User: The target is a BolA family transcriptional regulator from Alphaproteobacteria.

Target sequence: MNRDSRKERIEKTLQSFFSPKLLIVRDDSKKHEGHNQIGEHEKETHFYIQMRLNDHKTTNKVNLHRKVYSLLNSEFSSGLHALELDIKSI

Starting minibinder: MLKLIGKLGDYEFYLEHEEIDGNDRYSFFVLSDDDDSDYMVASTDEEEIMLKVYKTKRKVIRELERKKQ

Predicted starting complex, target first:
């Protein structure tokens, strides 16, 4: 069903593109009270992502993070306010 | 458009501004030689990103002081 949450869409997108060894996508929206309390449509506004890649460390770290952001541009356009990334290559 | 906004020890701090559908997005990077210390956050809220910058610099300062022991 296409009632996927933003969490599920992010998981699918990153899993498909990176095939990571570990992927954790955590909705942190409750921790940011006081800044974005505008209603029910302001759910899933803040995410933490931990990702561990199979690839060797030769990948440029800045470009890696930029790729993640670009893959999620549609989410930023539709209500994602903040994204915190913890990405490493193993 | 990636701008270096500071250095602390081996840590380098960068800020990047982008426009997405007419709105700003701020990306804050913390890069170091130690892969375990790399950190990045992006936000459409300038006040929120500035708070993250502040908090992150404080954490790095404390970490660097521990390493000097």
């Amino acid at each position: 069903m296409n009632r996927d949450s933003r969490k599920e869409r992010i998981e699918k997108t990153l899993q498909s593109f990176f095939s990571p060894k570990l992927l954790i996508v955590r909705d942190d929206s409750k921790k940011h009270e006081g800044h974005n309390q505008i209603g029910e449509h302001e759910k899933e506004t803040h995410f933490y992502i931990q990702m561990r890649l199979n690839d060797h460390k030769t990948t440029n770290k800045v470009n890696l993070h930029r790729k993640v952001y670009s893959l999620l541009n549609s989410e930023f356009s539709s209500g994602l306010h903040a994204l915190e990334l913890d990405i490493k290559s193993i | 458009m990636l701008k270096l906004i500071g250095k602390l020890g081996d840590y380098e701090f960068y800020l990047e501004h982008e426009e997405i559908d007419g709105n700003d997005r701020y990306s804050f990077f913390v890069l170091s030689d130690d892969d375990d210390s790399d950190y990045m956050v992006a936000s459409t809220d300038e006040e929120e990103i500035m708070l993250k910058v502040y908090k992150t610099k404080r954490k790095v300062i404390r970490e660097l002081e521990r390493k000097k022991q």

All structures and binding effects here are model predictions, not experimental findings.

The first step changes the binder's phenylalanine 29 to tyrosine and aspartate 38 to alanine. Does predicted binding drop?

Expert: Yes, sharply. In the starting design, our template, Phe29 rests against the target's Val62 and His65, and Asp38 forms a salt bridge with its Lys61. The variant has no reliable placement, and either substitution could be responsible.

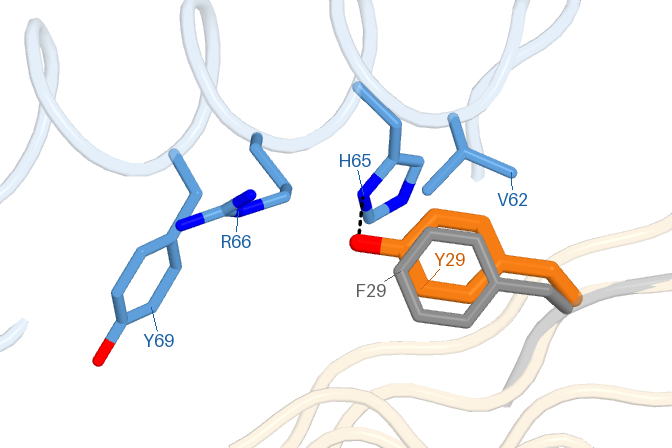
Phenylalanine 29 to tyrosine, with the old side chain gray, the new one orange, and target Val62, His65, Arg66 and Tyr69 blue. Dashes in these pictures mark polar contacts in a single prediction; the text goes by what most predictions agree on, which may be fewer bonds.

User: Up, down or flat: what is predicted for aspartate 36 to glutamate with alanine 42 to leucine?

Expert: Far down. Loop residue Asp36 touches target Lys88, while Ala42, on the binder's fourth strand, lies against target Tyr69 and pairs backbones with Leu83. Leucine might crowd that pairing, but no dependable complex emerges to show it.

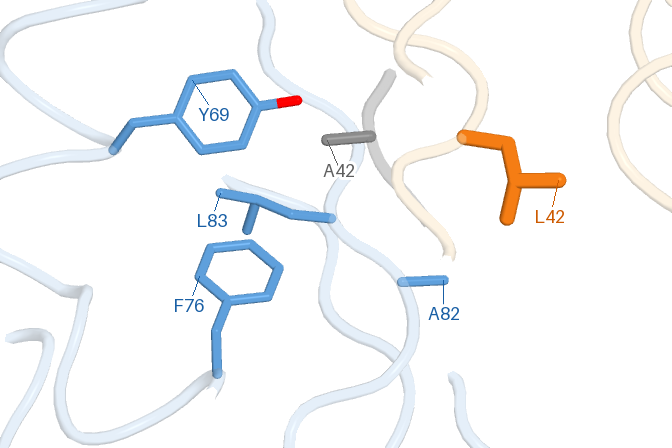
Alanine 42 to leucine near target Tyr69, Phe76 and Leu83.

User: What is expected of leucine 2 to isoleucine with glutamate 48 to glutamine?

Expert: Likely weaker binding than the template's. Ile2 keeps the contact with target Val62 and adds Arg66, but Gln48, in the binder's helix, loses the hydrogen bond to target His46. That bond may depend on a charged partner.

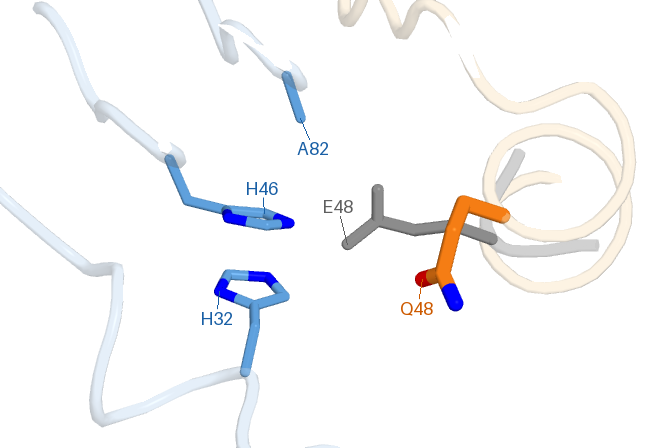
Glutamate 48 to glutamine near target His32 and His46.

User: Does modelled binding fall with aspartate 36 to glutamate and aspartate 45 to glycine?

Expert: Yes, steeply, and the binding arrangement becomes uncertain. Asp45 has no lasting target contact, though glycine could loosen its loop. Glu36 recurs from an earlier setback, again with a second change.

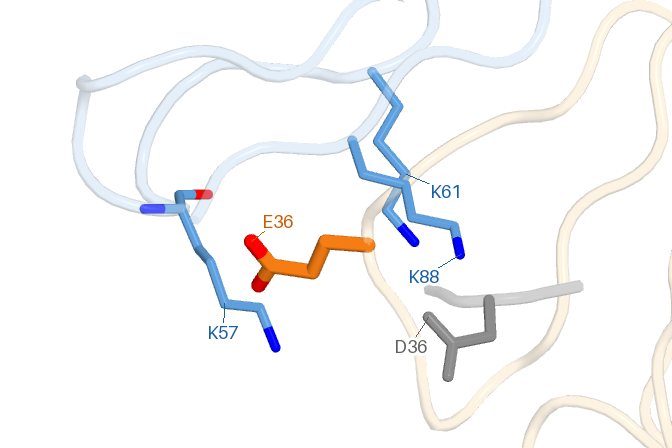
Aspartate 36 to glutamate, overlaid on the template's pose, near target Lys61 and Lys88.

User: Which way does the prediction move for glutamate 16 to lysine with serine 27 to threonine?

Expert: Down. Glu16 forms a salt bridge with target Arg66, while Ser27 only grazes target Tyr69. The variant cannot be placed with confidence, but putting a positive charge opposite arginine is a plausible cause.

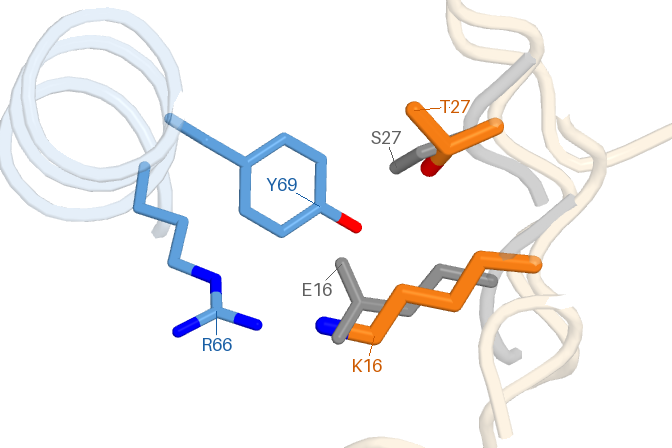
Glutamate 16 to lysine and serine 27 to threonine near target Arg66 and Tyr69.

User: How should isoleucine 20 to glutamate with phenylalanine 29 to leucine compare with the template?

Expert: Binding is likely impaired. Position 20 is marginal before and after. Leu29 just brushes target Val62 and no longer reaches His65, suggesting that an aromatic ring covers this helix better. Binder Val41 also loses its backbone hydrogen bond to target Tyr69.

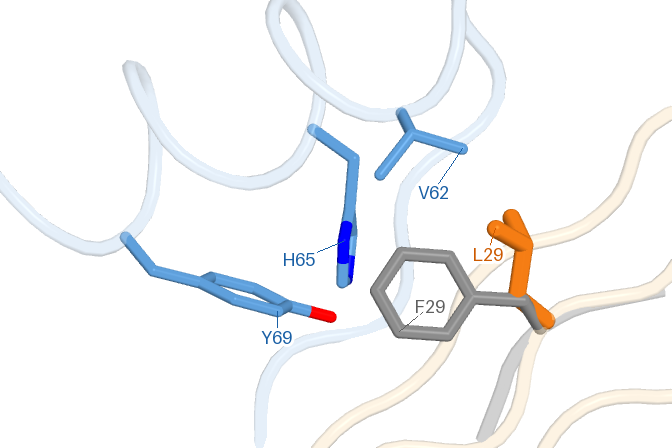
Phenylalanine 29 to leucine near target Val62, His65 and Tyr69.

User: Does predicted binding drop with phenylalanine 29 to tyrosine and serine 37 to valine?

Expert: No, it climbs, and this becomes the template. Tyr29 keeps target Val62 but gives up His65. Where Ser37 made no stable contact, valine nestles against target Lys61, Val62 and His65. This nonpolar packing may outweigh the loss of binder Asp38's salt bridge, though neither substitution is tested alone. Tyr29 is evidently tolerable in this company.

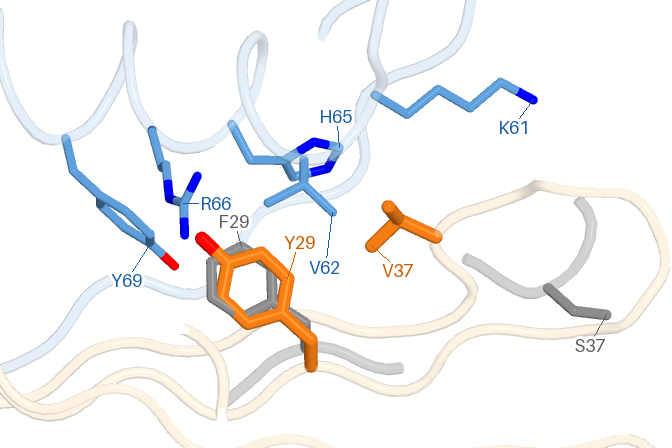
Phenylalanine 29 to tyrosine and serine 37 to valine near target Lys61, Val62 and His65.

User: Up, down or flat for glutamate 48 to aspartate alone?

Expert: Far down in the prediction, with no trustworthy pose. Aspartate keeps the charge but is one carbon shorter, so it may fail to reach target His46. With the glutamine result, this suggests both length and charge matter.

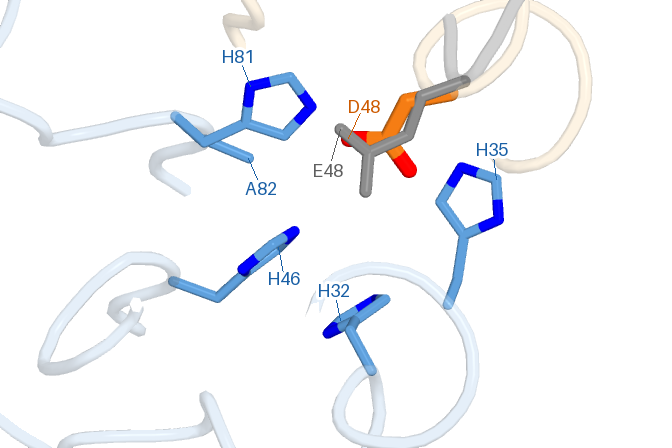
Glutamate 48 to aspartate near target His32, His35 and His46.

User: What is the expected outcome of aspartate 36 to glutamate with alanine 42 to tryptophan?

Expert: Likely much weaker binding. In this template Asp36 forms a salt bridge with target Lys61; Glu36 touches Lys88 instead. Trp42 extends beyond target Tyr69 to Phe76, Leu83 and Leu85, but binder Ile20, Leu31 and Ser43 lose their packing. The large ring may gain local contact at the expense of overall fit.

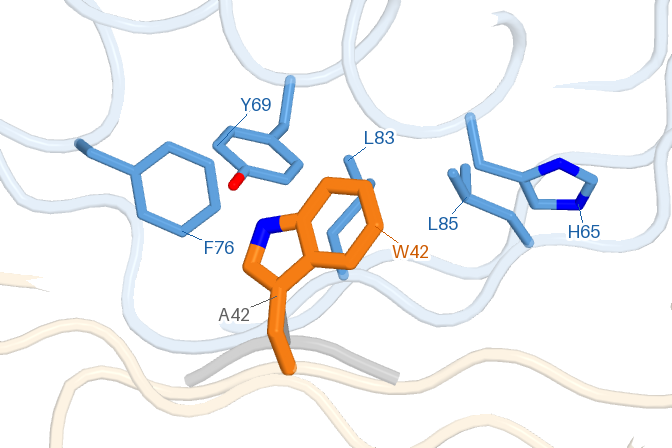
Alanine 42 to tryptophan among target Tyr69, Phe76, Leu83 and Leu85.

User: Do aspartate 36 to tyrosine and glutamate 48 to proline lower predicted binding?

Expert: Yes, greatly, leaving no convincing complex. Both remove acidic groups, the partners of target Lys61 and His46, and proline may also distort the binder's helix.

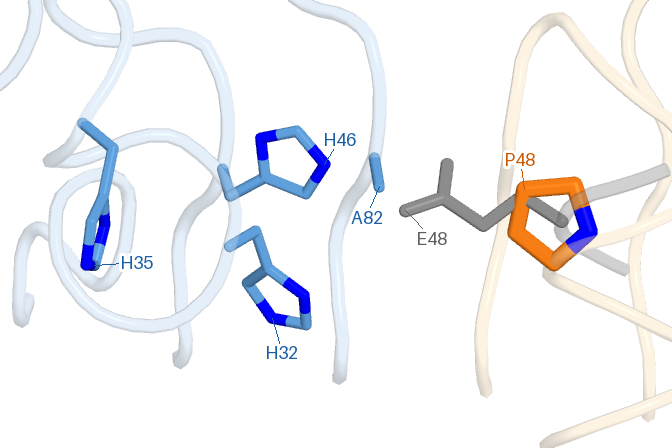
Glutamate 48 to proline near target His32, His35 and His46.

User: Is the prediction up, down or flat for methionine 40 to serine?

Expert: Up, and the template now carries Ser40. Methionine, on the fourth strand, lies against target His65, Tyr69 and Leu85. Serine keeps the backbone pairing with Leu85 and hydrogen-bonds to His65 and Tyr69, while binder Arg25 and Val41 gain hydrogen bonds to Tyr69. A small hydroxyl seems to suit these polar rings better than a long nonpolar chain.

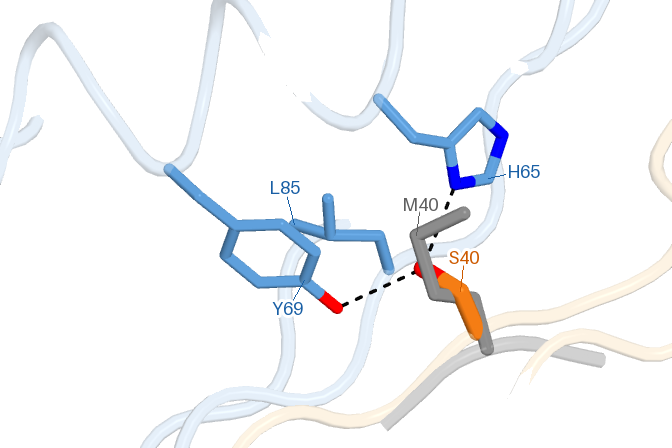
Methionine 40 to serine near target His65, Tyr69 and Leu85.

User: What is expected from asparagine 23 to glutamine with tyrosine 39 to valine?

Expert: Likely improved binding, and both carry forward. Asn23 only skims target Ser77, whereas the longer glutamine hydrogen-bonds to the backbone of target Phe76. Val39 gives up tyrosine's hydrogen bond and packing with target Glu84, but binder Tyr29 and Ser40 gain contacts with Tyr69. Glutamine's reach or valine's preference for strands could each contribute.

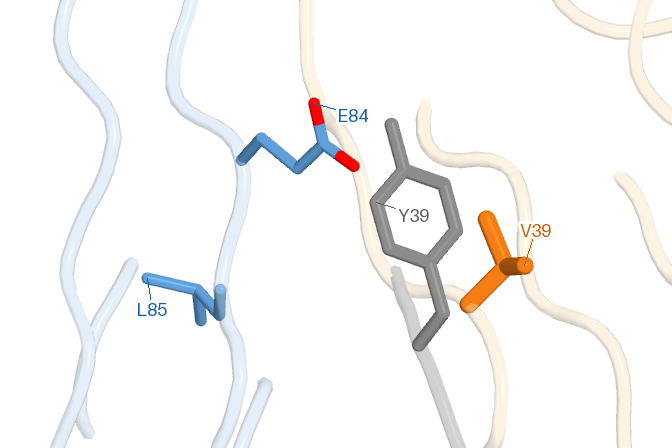
Tyrosine 39 to valine near target Glu84 and Leu85.

User: Does computed binding drop with glutamine 23 to arginine and aspartate 35 to leucine?

Expert: Yes, it drops. Arg23 bonds to the backbone of target Ser77 instead of Phe76, and Leu35 loses a faint contact with target Lys61. Binder Leu2 and Tyr29 also part from target Arg66 and Tyr69, respectively, perhaps reflecting a shifted fit.

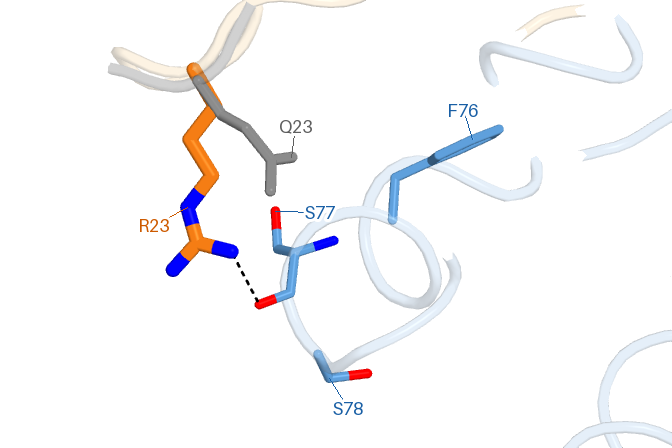
Glutamine 23 to arginine near target Phe76, Ser77 and Ser78.

User: Up, down or flat for aspartate 35 to glycine?

Expert: Predicted flat, so the template stays. Either residue only grazes target Lys61, suggesting this loop side chain contributes little.

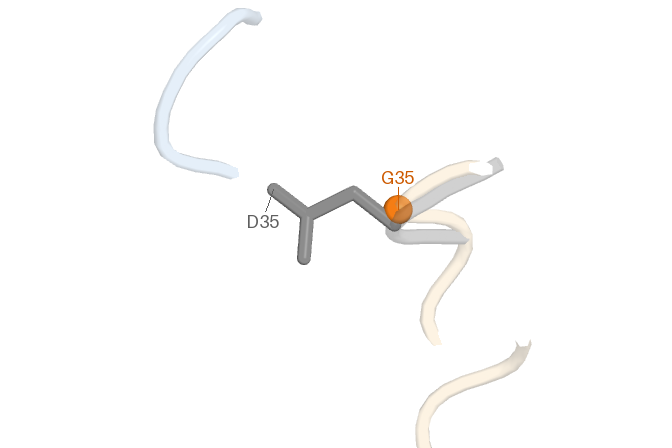
Aspartate 35 to glycine, with no target residue close enough to draw.

User: What is expected of serine 32 to aspartate together with aspartate 35 to glycine?

Expert: Binding is likely comparable, and neither is kept. Position 32 makes no lasting target contact before or after, and Gly35 stays marginal. Binder Asp36 gains packing on target Lys61 without evident benefit.

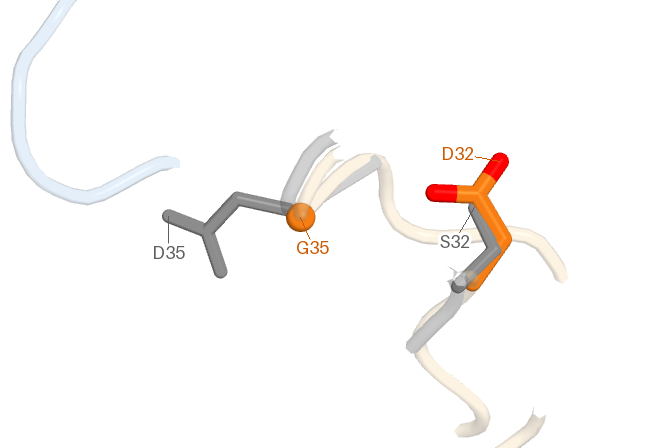
Serine 32 to aspartate and aspartate 35 to glycine, with no target residue close enough to draw.

User: Does predicted binding fall with valine 37 to alanine and alanine 42 to leucine?

Expert: Yes, it falls. Ala37 leaves target Lys61 and His65 and lies loosely by Asp86, Ile87 and Lys88. Leu42 adds contact with target Phe76, but binder Tyr29 loses its packing on target Tyr69. Lost valine packing and crowding by leucine are both plausible causes.

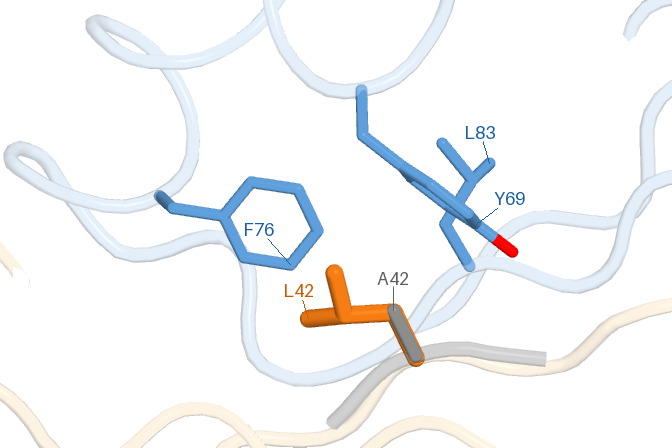
Alanine 42 to leucine near target Tyr69, Phe76 and Leu83.

User: Which design comes out best, and what does this target want?

Expert: The best carries Gln23, Tyr29, Val37, Val39 and Ser40. It is predicted to bind far better than the start, with a confidently modelled interface.

Final sequence: MLKLIGKLGDYEFYLEHEEIDGQDRYSFYVLSDDDDVDVSVASTDEEEIMLKVYKTKRKVIRELERKKQ

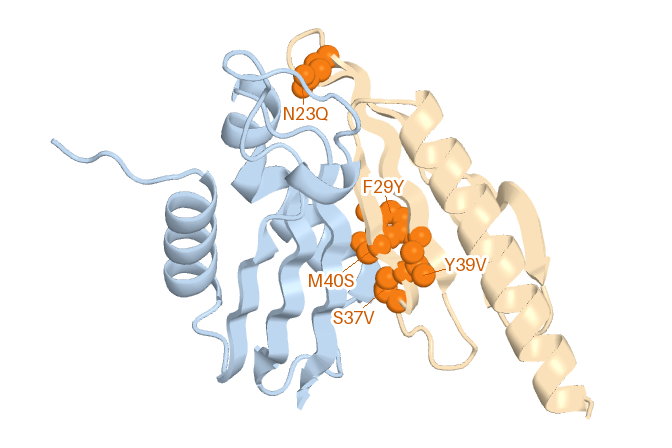
The final complex, with the target pale blue, the binder pale orange and the changed side chains as orange spheres.

The predictions favor a binder whose positions 40 to 44 pair backbones with the target from His81 to Leu85. Along that stretch, they favor a small hydroxyl at 40 for target His65 and Tyr69, and alanine at 42. Against the target's helix, they favor an aromatic ring at 29 and valine at 37, with Gln23 and Arg25 reaching toward target Phe76 and Asn73.

Charged partners surround this core: binder Glu16 with target Arg66, Asp36 with Lys61, Glu48 with His46, and Lys52 with Glu84. Binder positions 32 and 35 appear more forgiving.

The predictions argue most directly against shortening Glu48. They also disfavor its other replacements, bulk at 42, lysine at 16, leucine at 29, arginine at 23, alanine at 37 and replacing Asp36, though each of these comes paired with another substitution.